Scientist: The surface our antibody Fv covers is a patch of helices and loops on a Flavobacteriaceae arsenate reductase, mixing acidic and hydrophobic side chains.

Target: MGVTSKSERQINFYYYPGHKLAKDCLAYAASSDAILNAINIEKTKITGTQWVELAEKLGKNVTDLLETEHPVYAELYGKDSRVSQEDAIKILQNHPEVLIYPIAVRGDKAIYAKMMTDILKLTKSDLENALEE

Starting binder: VH: EVQLQESGPSLVKPSQTLSLTCSVTGDSITAYVLSWIRKFPGNKLEYMGYINLFGKRVYHPSLKSRISITRDTSKNQHYLQLSSVTTEDTATYYCANVMWYYWGEGTLVTVSA VL: DIVLTQSPATLSVTPGDSVSLSCRASQSVKNYLHWYQQKSHESPRLLIKYASTLLSGIPSRFSGSGSGTDFTLSINSVETEDFGMYFCQQLNPLPSTFGGGTKLEIK

A model of the two together, with the target as the first chain:
């Protein structure tokens, strides 16, 4: 395993500011010793290449990053429709509120932040914990 | 910058079909997805329906038998047709991308004998 | 069919007063509720999206709260430019519906 420097401990946290889960995750991180770089996807335009890289780190396609029950998705495509990766990128770039979960990244590892405390999976030796699961 | 502009006749006789055009500038997605809303005398708003990116139309149930929403993406135009109008259809008609909060200026259509 | 009931129908205030406008949904719409302002001879302007998110360029004296069935638009220290109609809109389920509106007028 590599040396644990501050830059290696930094977590890049991609979030939409209007989601309560994102607000809760940020508040939790502020009260912890996590080194968090918060990236507000409403203000910072995430490129198509960046979205593809985030999805790949999650083991997913960009289309998996969408909240398909969201009214924006339903109005644009219909609730049950399938979209291309190119369309999914356009949705996220124009309507970041459709992102299903905040995404936390440390190095090559990425997770959905589905709970306020999920960033802890990146601040501990989670590879060893994941092997026990 | 997205701009939306409604156009069409300001007076329609009862039993006729009301036909309106919405012209879109400044956004290729709005050339595909647009909503129609109307405001009655007395300030009541009704969301009439929309057309989605794949051309699927979703209409308010109260209008489903009389409404048609179509588009021509090569002209950046959307069309509203409302058949068998009555005086109760007198309203200011808006095109809007309601999810993206861009609205046209609105056009008053009066249904009168 | 989702009914949005706005109250009061009319609210008469003096500039400087703080006010709250109510929107009640007949069933839960979660947080999928927008608030609009419409002044005479103008198109509606979106103020608040998703119950509580203030749009860029809207004065901070506007705020929104609530979820489920009960929603509130608050204006802290009303200014003369704030008089007009206020509408709520639900977006869950589609197609969306609007409330009947509240008229904010000078006393």
């Amino acid at each position: 395993m590599g040396v644990t420097s501050k830059s290696e401990r930094q977590i890049n946290f991609y979030y939409y500011p209007g989601h309560k889960l994102a607000k809760d995750c940020l508040a939790y991180a502020a009260s912890s010793d996590a080194i968090l770089n918060a990236i507000n996807i409403e203000k910072t335009k995430i490129t198509g290449t960046q979205w593809v890289e985030l999805a790949e780190k999650l083991g997913k396609n960009v289309t998996d990053l969408l909240e398909t029950e969201h009214p924006v998705y339903a109005e644009l495509y219909g609730k049950d429709s399938r979209v291309s990766q190119e369309d999914a990128i356009k949705i996220l770039q124009n309507h970041p509120e459709v992102l299903i979960y905040p995404i936390a990244v440390r190095g090559d590892k990425a997770i959905y932040a589905k709970m306020m405390t999920d960033i802890l999976k990146l601040t501990k030796s989670d590879l060893e914990n994941a092997l026990e699961e | 910058e997205v701009q939306l502009q409604e156009s069409g006749p300001s007076l329609v006789k009862p039993s006729q079909t009301l036909s309106l055009t919405c012209s879109v500038t400044g956004d290729s997605i709005t050339a595909y997805v647009l909503s129609w809303i109307r405001k009655f005398p007395g300030n009541k708003l009704e969301y009439m329906g929309y057309i989605n990116l794949f051309g699927k139309r979703v209409y308010h149930p109260s209008l489903k038998s009389r409404i048609s929403i179509t588009r021509d993406t090569s002209k950046n135009q959307h069309y509203l047709q409302l058949s068998s109008v009555t005086t109760e259809d007198t309203a200011t008609y808006y095109c809007a991308n309601v999810m993206w909060y861009y609205w046209g200026e609105g056009t008053l259509v009066t249904v009168s004998a | 069919d989702i009914v949005l009931t706005q109250s009061p129908a009319t609210l008469s205030v003096t500039p400087g007063d703080s006010v709250s406008l109510s929107c009640r949904a007949s069933q839960s719409v979660k947080n999928y509720l927008h608030w609009y302002q419409q002044k005479s001879h103008e198109s509606p302007r979106l103020l608040i999206k998703y119950a509580s998110t203030l749009l860029s360029g809207i004065p901070s004296r506007f705020s929104g709260s609530g979820s489920g069935t009960d929603f509130t638009l608050s204006i802290n220290s009303v200014e003369t430019e704030d008089f007009g109609m206020y509408f709520c809109q639900q977006l869950n389920p589609l197609p969306s519906t609007f409330g009947g509106g509240t008229k904010l007028e000078i006393k």

Colleague: Every structure and outcome here is predicted, not measured. Numbering runs sequentially along each chain rather than following an antibody scheme.

Scientist: Heavy-chain Leu53 touches target Tyr77 and shares a backbone hydrogen bond with Leu76. Light-chain Tyr50 lies against target His70 and hydrogen-bonds to Glu97. Say we engineer in heavy-chain p.Leu53Tyr + light-chain p.Tyr50Arg. Gain, loss, or no real change in binding?

Colleague: A predicted loss, with no reliable placement of the binder. Either replacement could be responsible. The start remains our reference, the best design so far.

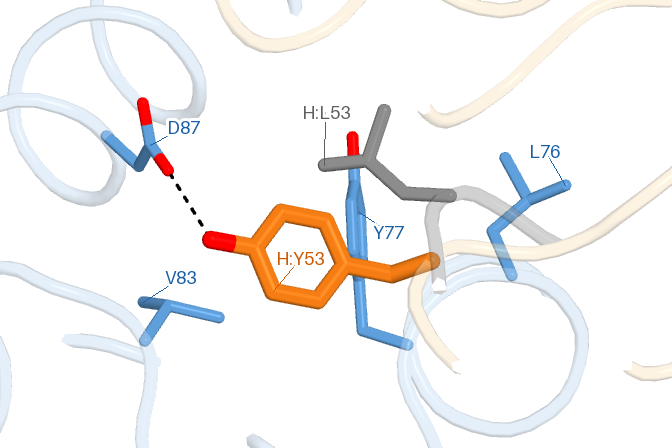
Heavy-chain p.Leu53Tyr near target Leu76 and Tyr77, with the old side chain gray, the new one orange and target residues blue. These views use one predicted model apiece and draw its polar contacts as dashes; only those that persist from model to model count as bonds in the text.

Scientist: Heavy-chain Phe54 rests against target Tyr77 and Ser81. Could heavy-chain p.Phe54Val + light-chain p.Tyr50Gly, again removing the partner of target His70 and Glu97, cost some grip?

Colleague: Yes, the predicted grip loosens. The geometry is uncertain, but losing both rings plausibly leaves gaps.

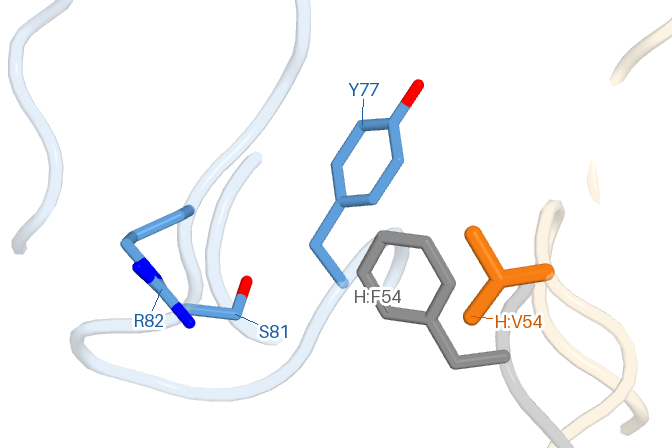
Heavy-chain p.Phe54Val near target Tyr77, Ser81 and Arg82.

Scientist: Light-chain Tyr32 and Leu91 both touch target Pro71, next to His70. Does light-chain p.Tyr32Phe + p.Tyr50Phe + p.Leu91Ile improve complementarity?

Colleague: No, predicted binding worsens, without a dependable structure. Phenylalanine lacks the hydroxyl for bonding to target Glu97, which may matter, but this step cannot separate the replacements.

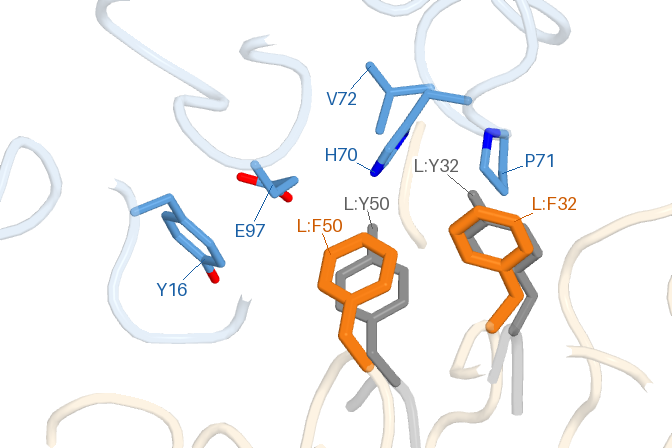
Light-chain p.Tyr32Phe + p.Tyr50Phe near target His70, Pro71 and Glu97.

Scientist: Heavy-chain Tyr50 leans on target Glu75. Say we introduce p.Tyr50Glu there. Gain, loss, or no real change?

Colleague: A computed loss. The new contacts are unclear, though exchanging a ring for a negative charge beside Glu75 probably brings repulsion.

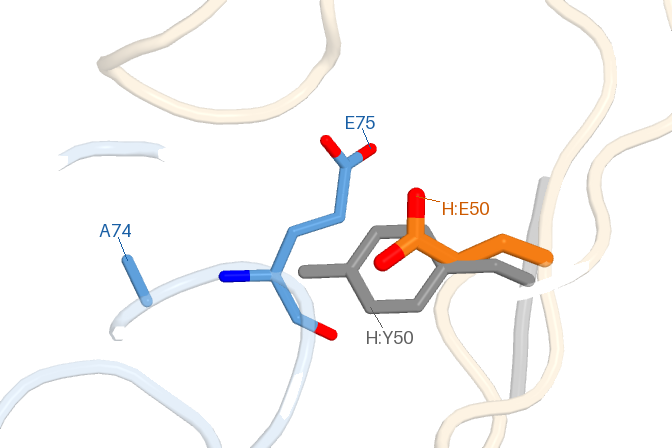
Heavy-chain p.Tyr50Glu near target Ala74 and Glu75.

Scientist: Light-chain Leu94 touches target Ala74 and Glu75. Could heavy-chain p.Phe54Ile + light-chain p.Leu91Arg + light-chain p.Leu94Asn, also changing partners of target Tyr77, Ser81 and Pro71, cost some grip?

Colleague: No, the modelled grip stays about the same, so the reference stands. Ile54 keeps target Tyr77 but loses Ser81. In the light chain, Arg91 forms a salt bridge with target Glu75, Asn94 only grazes that glutamate, and Asn92 now meets target Pro71. Gains and losses may cancel.

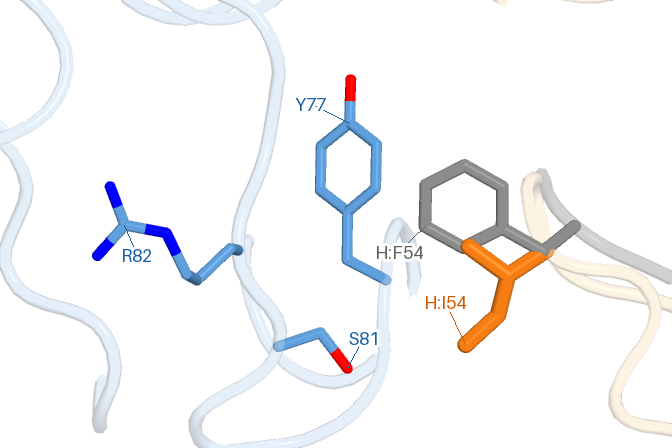
Heavy-chain p.Phe54Ile near target Tyr77, Ser81 and Arg82.

Scientist: Heavy-chain Asn52 hydrogen-bonds to the backbone of target Tyr77. Does p.Asn52Ser improve the fit?

Colleague: No, predicted binding worsens. Serine may be too short to reach, though there is no trustworthy structure to confirm that.

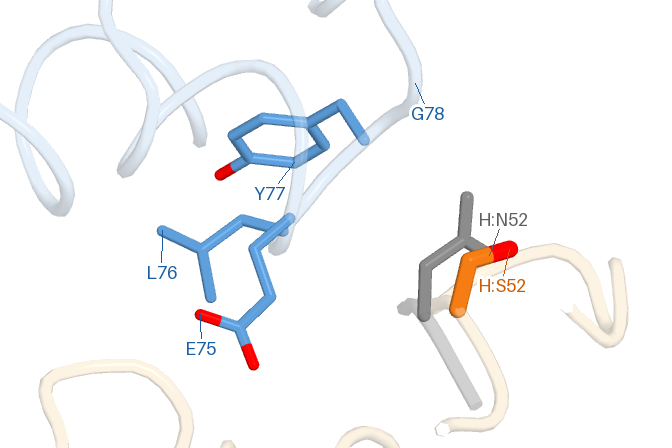
Heavy-chain p.Asn52Ser, laid onto the earlier design's pose, near target Leu76, Tyr77 and Gly78.

Scientist: Say we make heavy-chain p.Phe54Arg, giving up the ring against target Tyr77 and Ser81. Gain, loss, or no real change?

Colleague: A predicted gain, and this becomes the reference. Arg54 hydrogen-bonds to target Ser81 and the backbone of Arg82, while heavy-chain Met99 picks up target Glu97. A long hydrogen-bond donor seems to suit this loop.

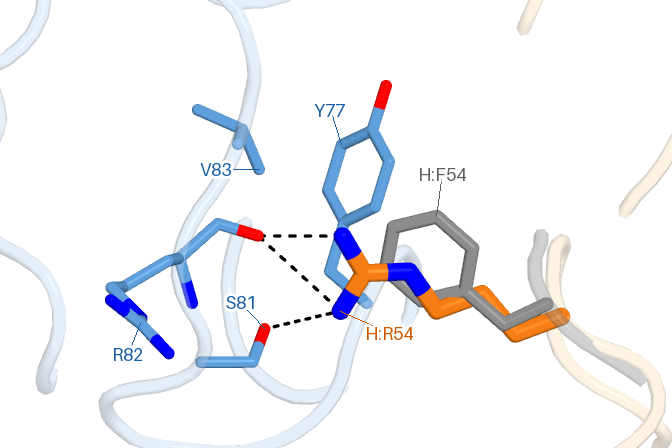
Heavy-chain p.Phe54Arg near target Tyr77, Ser81 and Arg82.

Scientist: Could light-chain p.Tyr50Gln alone, at the contact with target His70 and Glu97, cost some grip?

Colleague: Yes, the predicted grip loosens sharply, and the binder's position becomes uncertain. Glutamine can hydrogen-bond but has no ring. Every variant lacking this tyrosine fares worse, suggesting that ring and hydroxyl work together, although only this step isolates the position.

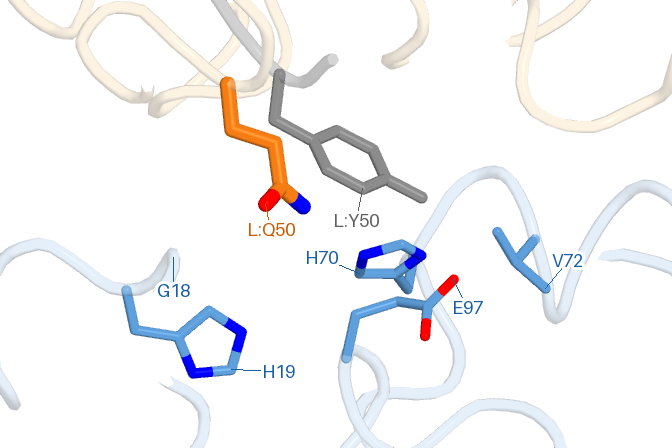
Light-chain p.Tyr50Gln near target His70, Val72 and Glu97.

Scientist: In the reference, light-chain Tyr32 covers target His70 and Pro71. Does p.Tyr32Lys improve complementarity?

Colleague: No, computed binding is far worse, with no convincing arrangement. Aromatic rings often stack well against proline, and a flexible, charged lysine probably cannot supply that flat face.

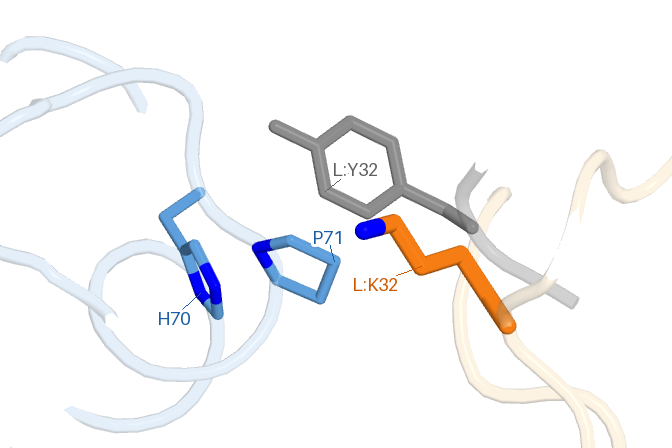
Light-chain p.Tyr32Lys near target His70 and Pro71.

Scientist: Heavy-chain Lys56 has no lasting target contact, while heavy-chain Trp100 presses against target Glu75. Say we introduce p.Lys56Gln + p.Trp100Asn. Gain, loss, or no real change?

Colleague: A predicted gain, and both enter the reference. Gln56 brushes target Tyr77 and Gly78, and Asn100 just reaches target His95. Heavy-chain Met99 trades target Glu97 for Pro71 and Glu75. Meanwhile, heavy-chain Val98 leaves Glu75, and light-chain Lys49 loses its hydrogen bond to target Tyr16. Removing bulk may let the heavy-chain loop resettle, but the contacts don't clearly explain the gain.

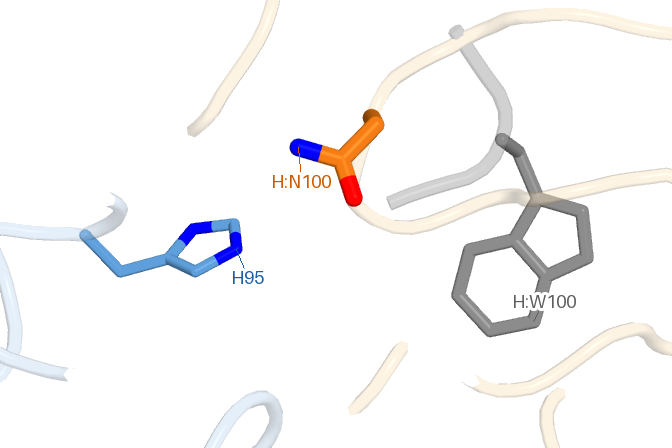
Heavy-chain p.Trp100Asn near target His95, with the old binder laid onto the new pose.

Scientist: Light-chain Thr53 makes no consistent contact with the target. Could p.Thr53Gln cost some grip?

Colleague: No, the modelled grip tightens, and we carry it forward. Gln53 hydrogen-bonds to target Tyr16 and nestles against it and Gly18, so its extra length probably spans a gap that threonine cannot. Elsewhere, target Glu75 regains heavy-chain Val98 and loses heavy-chain Val33.

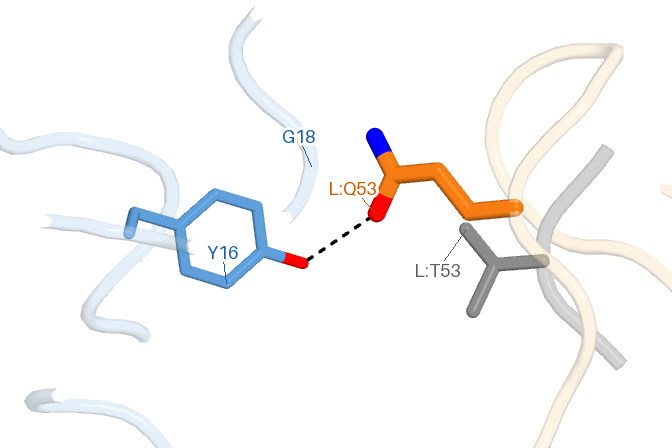
Light-chain p.Thr53Gln near target Tyr16 and Gly18.

Scientist: Heavy-chain Ser35 now only skims target Glu75, as light-chain Leu91 and Asn92 do target Pro71. Does heavy-chain p.Ser35Trp + light-chain p.Leu91Pro + light-chain p.Asn92Phe improve complementarity?

Colleague: No, predicted binding worsens greatly, and the contacts cannot be read reliably. The large rings might crowd the interface, or proline might distort its loop.

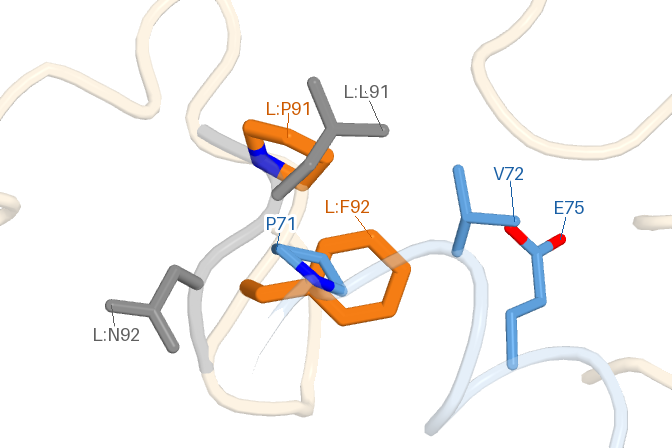
Light-chain p.Leu91Pro + p.Asn92Phe, laid onto the earlier design's pose, near target Pro71, Val72 and Glu75.

Scientist: Heavy-chain Met99 touches target Pro71, Val72 and Glu75, hydrogen-bonding to the last through its own backbone. Heavy-chain Tyr101 hydrogen-bonds to target Glu97, and light-chain Ser52 has no regular target partner. Say we make heavy-chain p.Met99Leu + heavy-chain p.Tyr101Asp + light-chain p.Ser52Asp. Gain, loss, or no real change?

Colleague: A computed gain, and all three join the reference. Leu99 sits against target Val72, Glu75, Leu76 and His95, while neither aspartate steadily engages the target. Heavy-chain Val33 takes over from Val98 against target Glu75. Branched leucine may fit well enough to outweigh the lost hydrogen bonds, but no single replacement can take the credit.

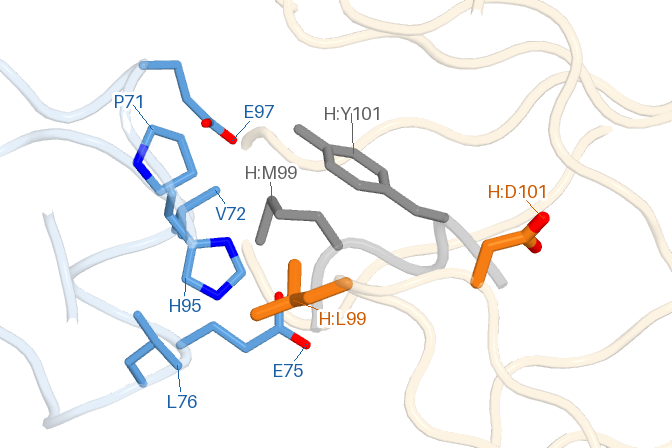
Heavy-chain p.Met99Leu + p.Tyr101Asp near target Val72, Glu75, Leu76, His95 and Glu97.

Scientist: Light-chain Leu91 still only grazes target Pro71. Could p.Leu91Ile alone cost some grip?

Colleague: No, the expected grip stays much as before, and the reference keeps leucine. Ile91 and light-chain Asn92 both settle against target Pro71, but the added contact brings no evident benefit. This hints that the earlier loss involving p.Leu91Ile owes more to the tyrosine replacements, though the background differs.

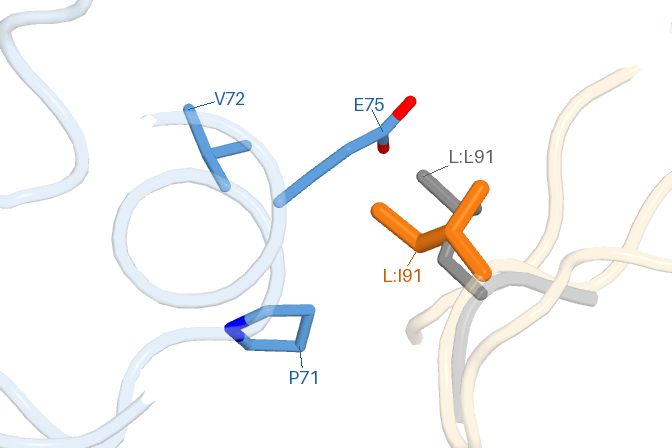
Light-chain p.Leu91Ile near target Pro71, Val72 and Glu75.

Scientist: Which design comes out best overall?

Colleague: The one carrying heavy-chain p.Phe54Arg + p.Lys56Gln + p.Met99Leu + p.Trp100Asn + p.Tyr101Asp and light-chain p.Ser52Asp + p.Thr53Gln. It is predicted to be far better than the start, with a confidently modelled interface.

Final binder: VH: EVQLQESGPSLVKPSQTLSLTCSVTGDSITAYVLSWIRKFPGNKLEYMGYINLRGQRVYHPSLKSRISITRDTSKNQHYLQLSSVTTEDTATYYCANVLNDYWGEGTLVTVSA VL: DIVLTQSPATLSVTPGDSVSLSCRASQSVKNYLHWYQQKSHESPRLLIKYADQLLSGIPSRFSGSGSGTDFTLSINSVETEDFGMYFCQQLNPLPSTFGGGTKLEIK

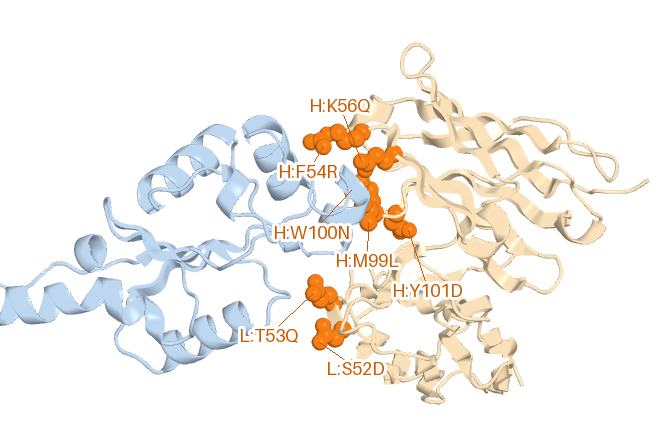
The whole final complex, with the target pale blue, the binder pale orange and side chains that differ from the start as orange spheres.

Scientist: So what does this target want from a binder?

Colleague: In the light chain, the predictions favor tyrosines at 32 and 50 against target His70, Pro71 and Glu97, and a long polar glutamine at 53 reaching target Tyr16. Lys49 keeps a salt bridge with target Glu42, and Leu94 covers target Ala74 and Glu75.

In the heavy chain, they favor keeping Tyr50, Asn52 and Leu53 along target Glu75 to Tyr77, with Tyr47 hydrogen-bonding to Glu75. They also favor arginine at 54 for the backbone of target Arg82 and, less certainly, hydrophobic leucine at 99 beside a smaller residue at 100.

They disfavor stripping the light-chain tyrosines of their rings, putting an acid at heavy-chain 50, shortening heavy-chain Asn52, and combining bulky rings with proline near target Pro71 and Glu75.